# Mutational analysis of a nanobody against a Rap1a immunity protein domain

The nanobody (VHH) covers a largely helical surface of its target, a Rap1a immunity protein domain-containing protein. Tyrosine, leucine, isoleucine and phenylalanine side chains give this surface its hydrophobic character, while a connecting loop and several charged residues supply polar groups.

Target sequence: MKKLIIIFLALIATPYGHAGTLNWYRVNCIEDSSKVGICNAVVSSTISGIISGYAVADKKPFFCENRYFASEYLHTANRFKPYAKSLTENTYTIKQQKSILLSDFIVEYLKSDLPLEECSDK

Starting nanobody sequence: EVQLVESGGGLVQPGGSLRLSCAASGRTFRFLTMGWYRQAPGKGRELVAGIIIGFDLPGYADSVKGRFTISRDNAKNTLYLQMNSLRPEDTAVYYCAFRRVTVRGGPVLNYEYWGQGTLVTVSS

Predicted structure:
Amino acid sequence: MKKLIIIFLALIATPYGHAGTLNWYRVNCIEDSSKVGICNAVVSSTISGIISGYAVADKKPFFCENRYFASEYLHTANRFKPYAKSLTENTYTIKQQKSILLSDFIVEYLKSDLPLEECSDK
Amino acid sequence: EVQLVESGGGLVQPGGSLRLSCAASGRTFRFLTMGWYRQAPGKGRELVAGIIIGFDLPGYADSVKGRFTISRDNAKNTLYLQMNSLRPEDTAVYYCAFRRVTVRGGPVLNYEYWGQGTLVTVSS
């Protein structure tokens, strides 16, 4: 009960400033270089949460989860950020970026970065 | 490699309809966008309609909104453009294009795949 209320309130915290949208990431992480720590943490925590969700559901993820271990935080951010920069500049309108949840966008990134058939990389 | 082949073009009277198809063959990937472009005589190539695949977000040029509908089948091998209420200004060669983005191995790589085009002529 309280966990759902807290999550819901966090999603309505500000009109353009909370870490829930692709637009927030573009403004605060792509166009602003001063928040690297928060930007890396948001992405890494989201991916860790997705992996944990699959584990709790006893399901196999659709992506190479071993590439997104906690020890790979910098690699994940260094791969995700250029992907997000390319798409926010060349593919999505600002209106679309304001309506796309960052978590949903990260799922699309995971689908396109490393398909399961290529998980044998060392 | 991906090969794209457009079909369904032809001659049609103003007010008529055509349905364009774009079939993909060869090695397939998870594409980022699929779209239709057109090039009229003496003009540059312009985007007509596109779909962002992961979010099923269709977009249309203002000149075709309400008249054209972009879609794809459930197998996701074929892209369509339903063109209704056609006007002489819609006369052009129509191209389909699929776009793929990857970051595997470092830098962001963009791949674009284009068909050869299909002619649409709207004339009395």

Residues are numbered sequentially along each chain, not by an antibody scheme. All structures and effects on binding described here come from computation, and none is measured. Each mutant is compared with the parent sequence, the best design up to that point, and every mutation is in the binder.

## 1. Leu32Asp + Gly105Ala

Leu32Asp + Gly105Ala gives stronger predicted binding and becomes the parent sequence. In CDR1, Leu32 rests against target Leu87 and Thr91, whereas aspartate only grazes Tyr83 and Leu87. CDR3 position 105 has no stable contact before or after. Elsewhere, binder Thr33 gains packing with target Thr91, binder Val103 with target Tyr109, and the binder Leu57 backbone hydrogen-bonds to target Gln96, while binder Arg30 stops packing against target Lys111. The benefit may be indirect and cannot be assigned to either mutation.

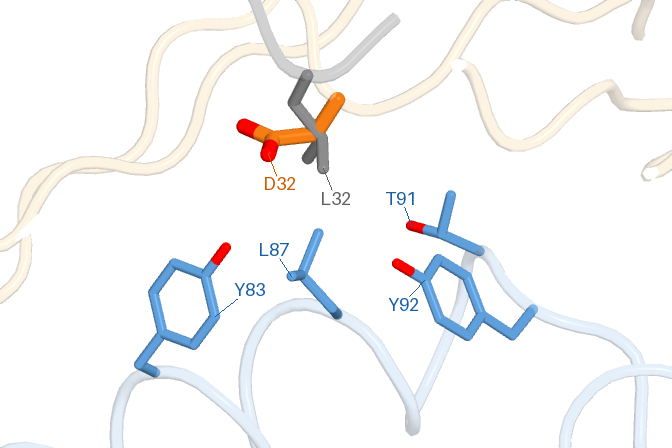
Leu32Asp, with the old side chain gray, the new one orange, and target Tyr83, Leu87, Thr91 and Tyr92 blue. In every panel, a dashed line is a polar contact in that particular model; only those that persist from model to model count as bonds in the text.

## 2. Phe55Lys

With Phe55Lys, computed binding goes down sharply. The CDR2 phenylalanine lies against target Ile100, Asp104, Phe105 and Glu108, and the mutant has no reliably predicted position on the target. Although lysine could complement the acidic residues, this patch appears to need the broad nonpolar face of the ring.

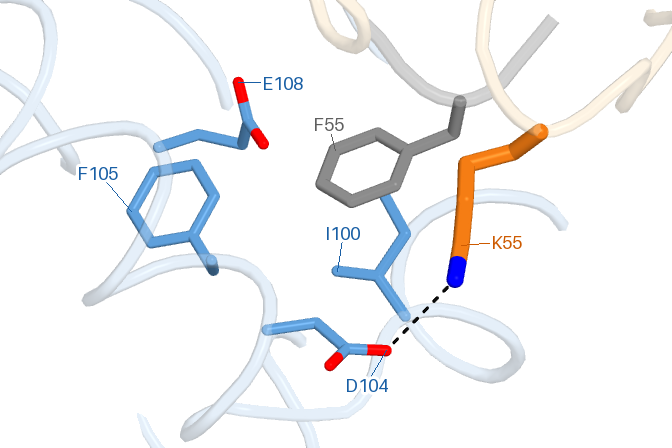
Phe55Lys beside target Ile100, Asp104, Phe105 and Glu108.

## 3. Gly59Ser + Thr102Ser + Arg104Ser

The Gly59Ser + Thr102Ser + Arg104Ser mutant is much less likely to bind, by the model. In the parent, Gly59 skims target Thr93 and Gln96, Thr102 skims target Ser112, and Arg104 forms a salt bridge with target Glu118. Serine cannot supply that charge pair, but with combined mutations and an uncertain mutant structure, the cause stays open.

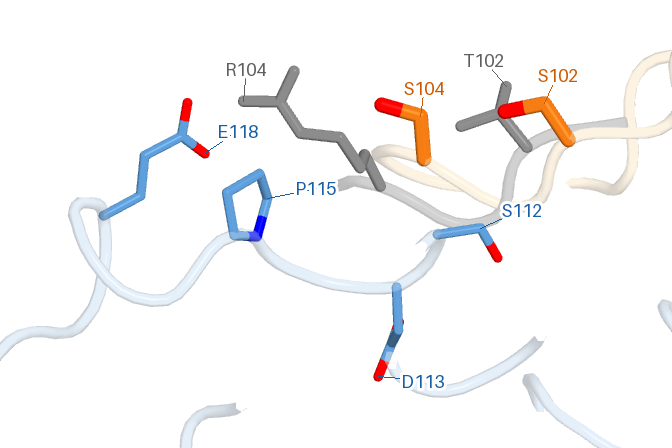
Arg104Ser and Thr102Ser with target Ser112, Asp113, Pro115 and Glu118.

## 4. Val101Phe

Predicted binding is far weaker after Val101Phe. This CDR3 valine nestles against Tyr83 and Leu87 on a target helix, and no dependable complex emerges with phenylalanine. Both side chains are hydrophobic, so the likely problem is a ring too large for the space.

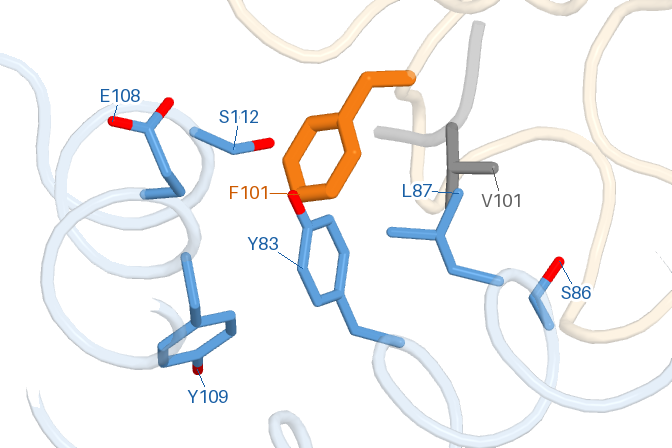
Val101Phe laid onto the parent's pose, among target Tyr83, Ser86, Leu87 and Tyr109.

## 5. Gly54Asn + Val103Pro + Asn110Lys

Computed binding goes up greatly with Gly54Asn + Val103Pro + Asn110Lys, and all three are carried forward. In CDR2, Asn54 packs against target Glu108, which glycine hardly reaches. In CDR3, Pro103 keeps valine's contacts with target Tyr83, Tyr109, Ser112 and Asp113, and may stiffen the loop. Lys110 trades asparagine's hydrogen bond to target Ser86 for a glancing contact, and framework Leu47 now meets target Thr91. These modest changes do not clearly explain so large a gain.

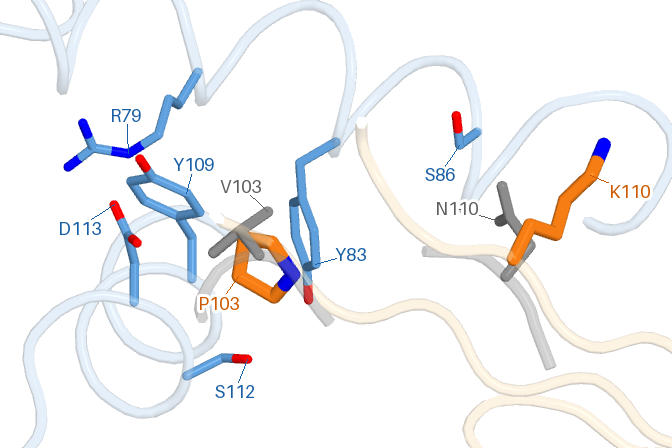
Val103Pro and Asn110Lys with target Tyr83, Ser86, Tyr109, Ser112 and Asp113.

## 6. Leu57Tyr

Leu57Tyr makes predicted binding much weaker. The CDR2 leucine fits against target Gln96 and Ile100, and its backbone hydrogen-bonds to Gln96. The mutant cannot be placed with confidence, which suggests that a long, rigid aromatic side chain disturbs this fit.

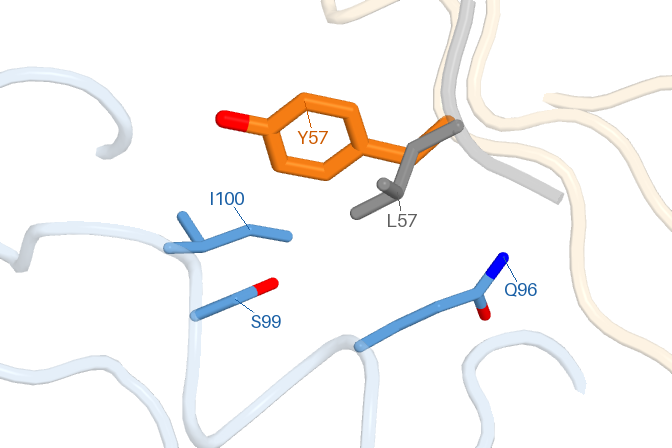
Leu57Tyr near target Gln96, Ser99 and Ile100.

## 7. Ile52Asn + Pro103His

By the model, Ile52Asn + Pro103His leaves the nanobody far less likely to bind. Ile52 in CDR2 contacts target Tyr92 and Gln96, while Pro103 contacts target Tyr83, Tyr109, Ser112 and Asp113. The mutant's contacts are unresolved. Asparagine removes nonpolar surface, and histidine adds bulk while freeing the backbone, so either could be responsible.

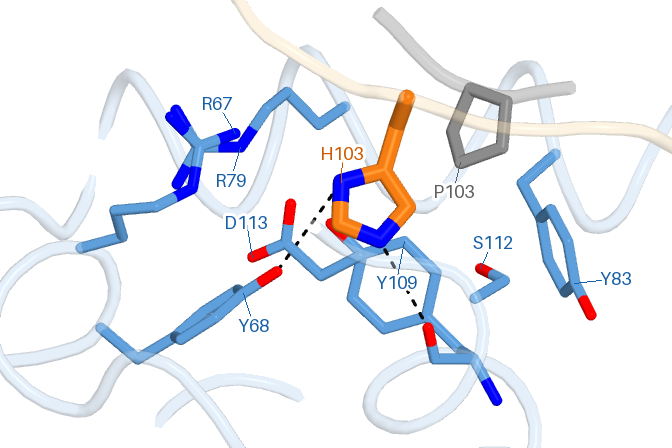
Pro103His among target Arg79, Tyr83, Tyr109, Ser112 and Asp113.

## 8. Ile52Leu

Ile52Leu sends computed binding steeply down. Isoleucine's packing against target Tyr92 and Gln96 gives way to a poorly defined complex. Since leucine has the same size and similar hydrophobicity, the site probably selects for shape, particularly isoleucine's branch next to the backbone.

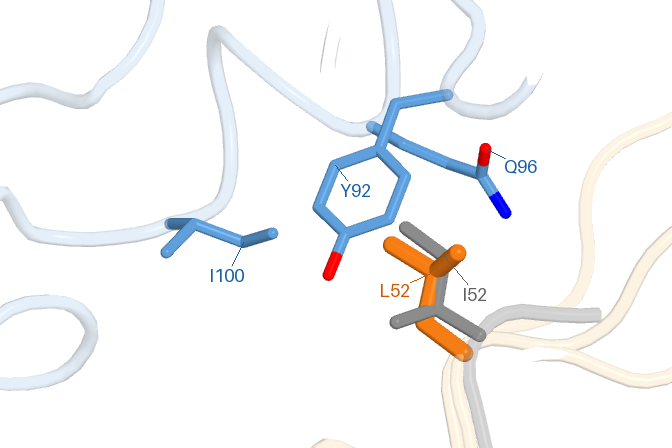
Ile52Leu beside target Tyr92, Gln96 and Ile100.

## 9. Arg99His

Arg99His makes the nanobody more likely to bind, by the model, and joins the parent sequence. The CDR3 arginine hydrogen-bonds to the backbone of target Glu89, whereas histidine lies against target Thr91. Binder Lys110 now packs against target Ser86 and hydrogen-bonds to the backbones of Ser86 and Glu89. A shorter, mostly neutral side chain plausibly lets the lysine approach a region that arginine's positive charge had occupied.

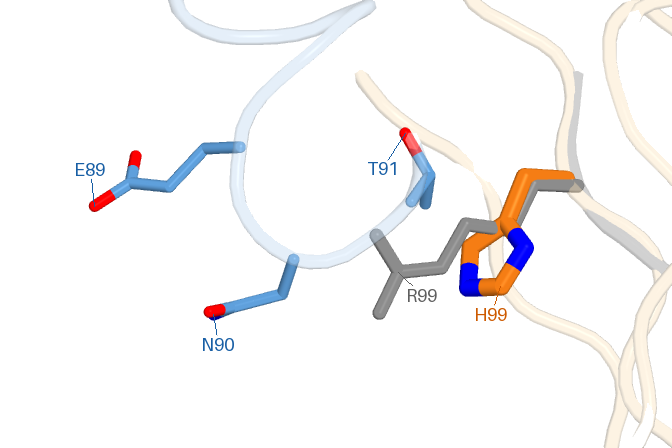
Arg99His next to target Glu89, Asn90 and Thr91.

## 10. Leu57Thr

Predicted binding is much weaker with Leu57Thr. Threonine preserves both the backbone hydrogen bond and the packing with target Gln96, but loses leucine's contact with target Ile100. Hydrophobic reach to Ile100 therefore seems important, and the hydrogen bond does not appear to compensate.

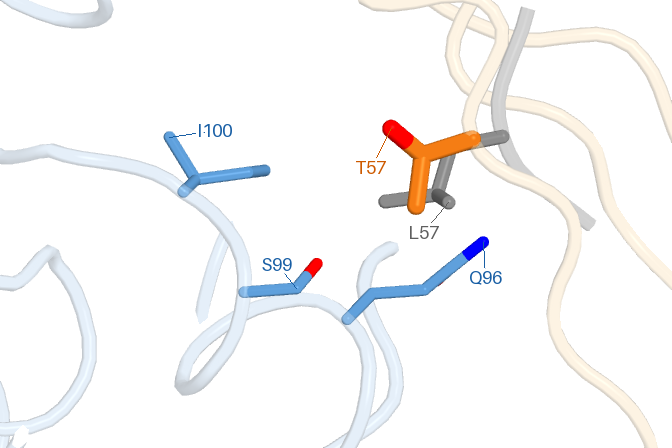
Leu57Thr with target Gln96, Ser99 and Ile100.

## 11. Gly50Glu + Arg104Asn

For Gly50Glu + Arg104Asn, computed binding goes far down. The parent uses the Gly50 backbone to hydrogen-bond to target Gln96 and the Arg104 backbone to bond to target Arg79; the mutant has no trustworthy arrangement. Glutamate may crowd a close approach that glycine permits, although its effect is not separated from that of losing the arginine.

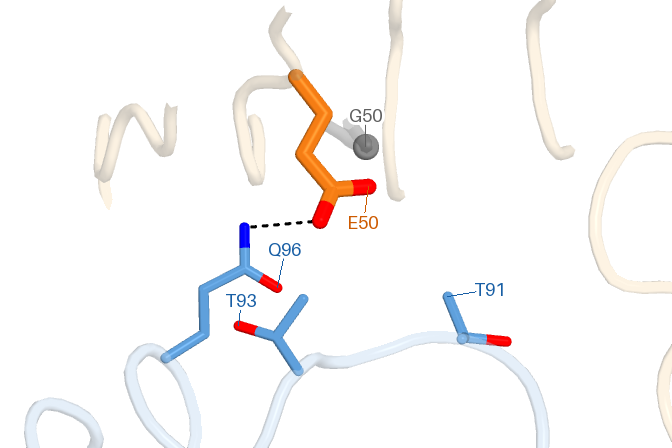
Gly50Glu near target Thr91, Thr93 and Gln96.

## 12. Leu57Ile + Pro58Val + Gly59Leu

The model rates Leu57Ile + Pro58Val + Gly59Leu much less likely to bind. Leu57 engages target Gln96 and Ile100, whereas Pro58 only brushes target Gln96, and Gly59 target Thr93 and Gln96. The mutant's placement is uncertain. Altered branching, loss of proline's constraint or added bulk could each distort this stretch of CDR2.

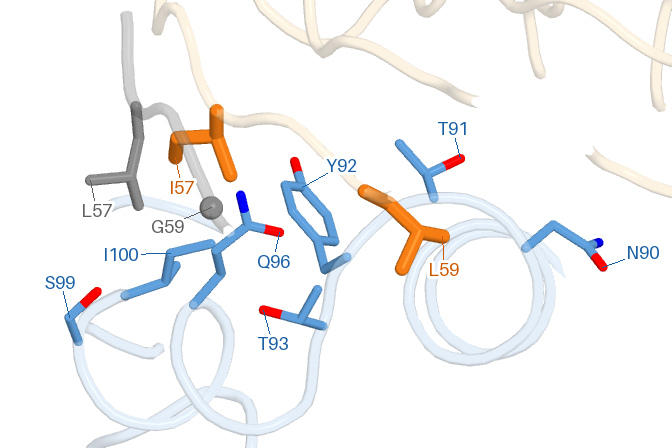
Leu57Ile and Gly59Leu with target Tyr92, Thr93, Gln96 and Ile100.

## 13. Lys110Asn

Lys110Asn, a return to the starting residue, gives far weaker predicted binding. Lysine's hydrogen bonds to the backbones of target Ser86 and Glu89 disappear, and asparagine scarcely reaches Ser86. Binder Leu47 also leaves target Thr91, and the backbones of binder Arg104 and Gly106 release target Arg79. In this parent, the long, positively charged donor appears to anchor CDR3.

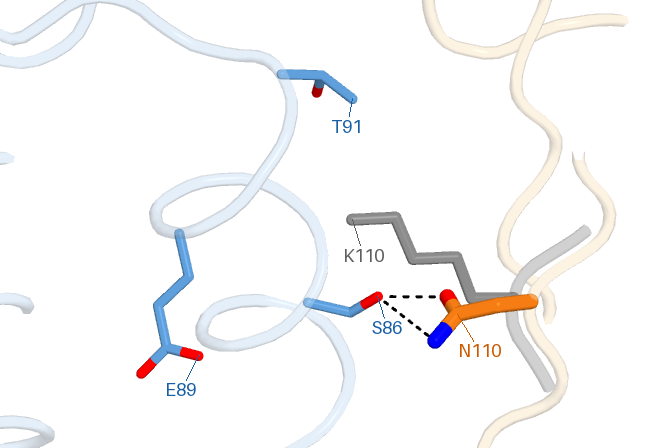
Lys110Asn beside target Ser86, Glu89 and Thr91.

## 14. Val101Met + Pro103Met

Val101Met + Pro103Met brings computed binding down substantially. Met101 retains valine's contacts with target Tyr83, Ser86 and Leu87. Met103 retains proline's, adds packing with target Arg79 and Tyr109, and bonds to Arg79 through its own backbone. Binder Lys110 switches a hydrogen bond from the target Glu89 backbone to Thr91. The added contacts do not explain the loss; the flexibility of methionine or the lysine's shift may outweigh them.

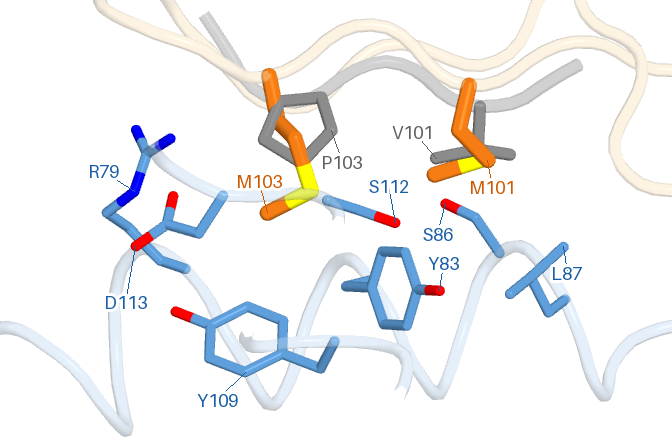
Pro103Met and Val101Met among target Arg79, Tyr83, Ser86, Leu87 and Tyr109.

## 15. Val101Ala + Pro103Tyr

Much weaker predicted binding follows Val101Ala + Pro103Tyr. Ala101 reaches target Leu87 but no longer Tyr83 or Ser86. Tyr103 meets target Arg79 and Asp113, giving up proline's packing with Tyr83 and Ser112. Binder Thr33 loses target Thr91, and binder Lys110 loses its bond to target Glu89. Withdrawal of both mutated positions from target Tyr83 is a plausible cause.

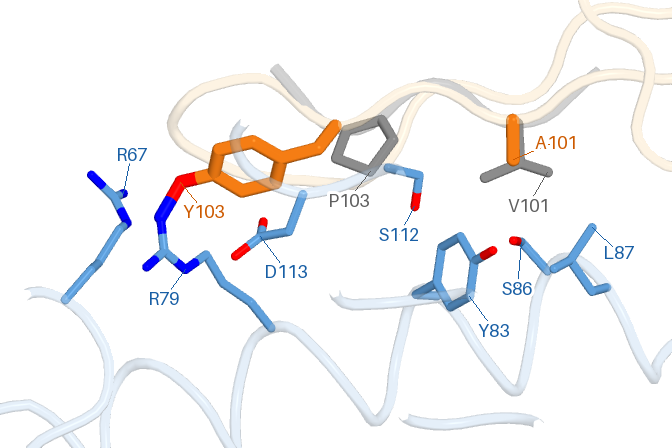
Pro103Tyr and Val101Ala with target Arg79, Tyr83, Leu87, Ser112 and Asp113.

## 16. Asn54Ala + Lys110Gln

Computed binding goes down with Asn54Ala + Lys110Gln. Ala54 still touches target Glu108 but lacks the hydrogen bond that asparagine makes to it in the parent. Gln110 hydrogen-bonds to target Ser86, yet does not bridge the Ser86 and Glu89 backbones as lysine does. Either polar loss could account for the decline.

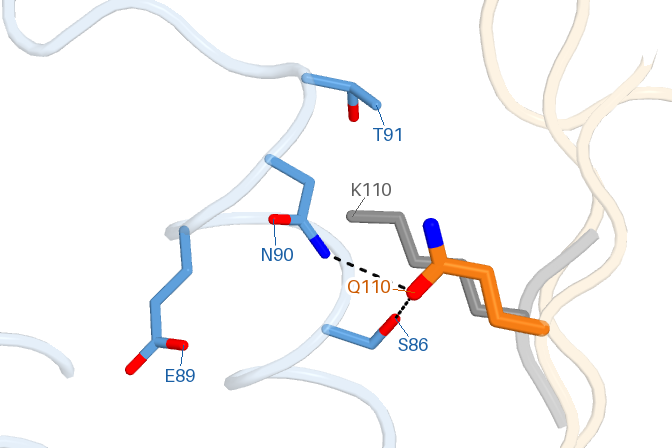
Lys110Gln near target Ser86, Glu89, Asn90 and Thr91.

## 17. Pro58Arg + Gly106Arg

The Pro58Arg + Gly106Arg mutant is far less likely to bind, by the model. Pro58 has only marginal contact with target Gln96, and the Gly106 backbone hydrogen-bonds to target Arg79. No convincing complex is found with the arginines, perhaps because proline and glycine support the shapes of CDR2 and CDR3.

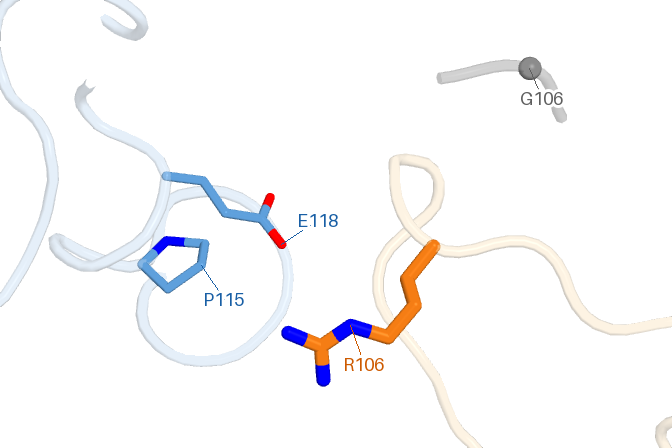
Gly106Arg laid onto the parent's pose, with target Pro115 and Glu118.

## 18. Thr33Ala

After Thr33Ala, predicted binding is much weaker. The CDR1 threonine sits against target Thr91 and Tyr92, which alanine hardly reaches. Binder Leu47 loses target Thr91, the binder Arg104 backbone releases target Arg79, and binder Lys110 moves a hydrogen bond from target Glu89 to Thr91. This small side chain seems to help seat the wider interface.

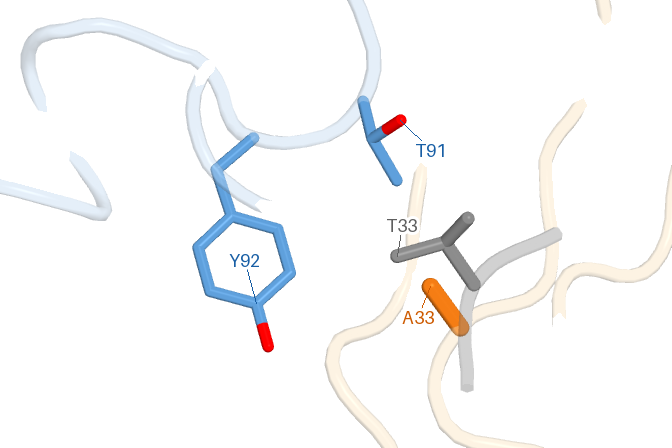
Thr33Ala beside target Thr91 and Tyr92.

## The resulting design

Mutant 9 is the best overall, with a confidently modelled interface and far stronger predicted binding than the start. It carries Leu32Asp + Gly54Asn + Arg99His + Val103Pro + Gly105Ala + Asn110Lys.

Final sequence: EVQLVESGGGLVQPGGSLRLSCAASGRTFRFDTMGWYRQAPGKGRELVAGIIINFDLPGYADSVKGRFTISRDNAKNTLYLQMNSLRPEDTAVYYCAFHRVTPRAGPVLKYEYWGQGTLVTVSS

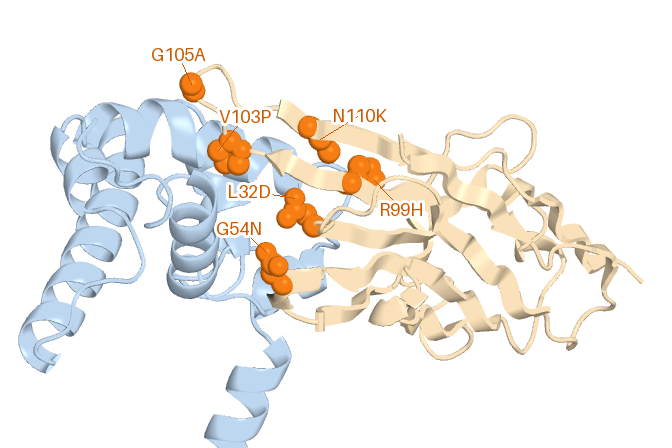
The final complex, with the target pale blue, the binder pale orange and side chains that differ from the start as orange spheres.

## What this target wants from a binder

The predictions favor closely fitted hydrophobic side chains in CDR2: Ile52 against target Tyr92 and Gln96, Phe55 against target Ile100 and Phe105, and Leu57 reaching target Ile100. Around target Tyr83 they favor compact nonpolar residues, Val101 and Pro103, although position 103 is never varied alone.

Along the target loop, the preferred residues are polar. Binder Thr33 and His99 pack against target Thr91, while binder Lys110 offers a long, charged donor to the target backbone at Ser86 and Glu89. A hydrogen bond from binder Asn54 to target Glu108 may also help.

The predictions argue against aromatic bulk at binder positions 57 and 101, lysine at 55, altered branching at 52, and shorter side chains at 33, 57 and 110. With less certainty, since the evidence comes from combined mutations, they favor keeping glycine at 50 and 106, where the binder's backbone meets the target. Overall, they reward side chains of the proper length and shape over those that simply touch more of the target.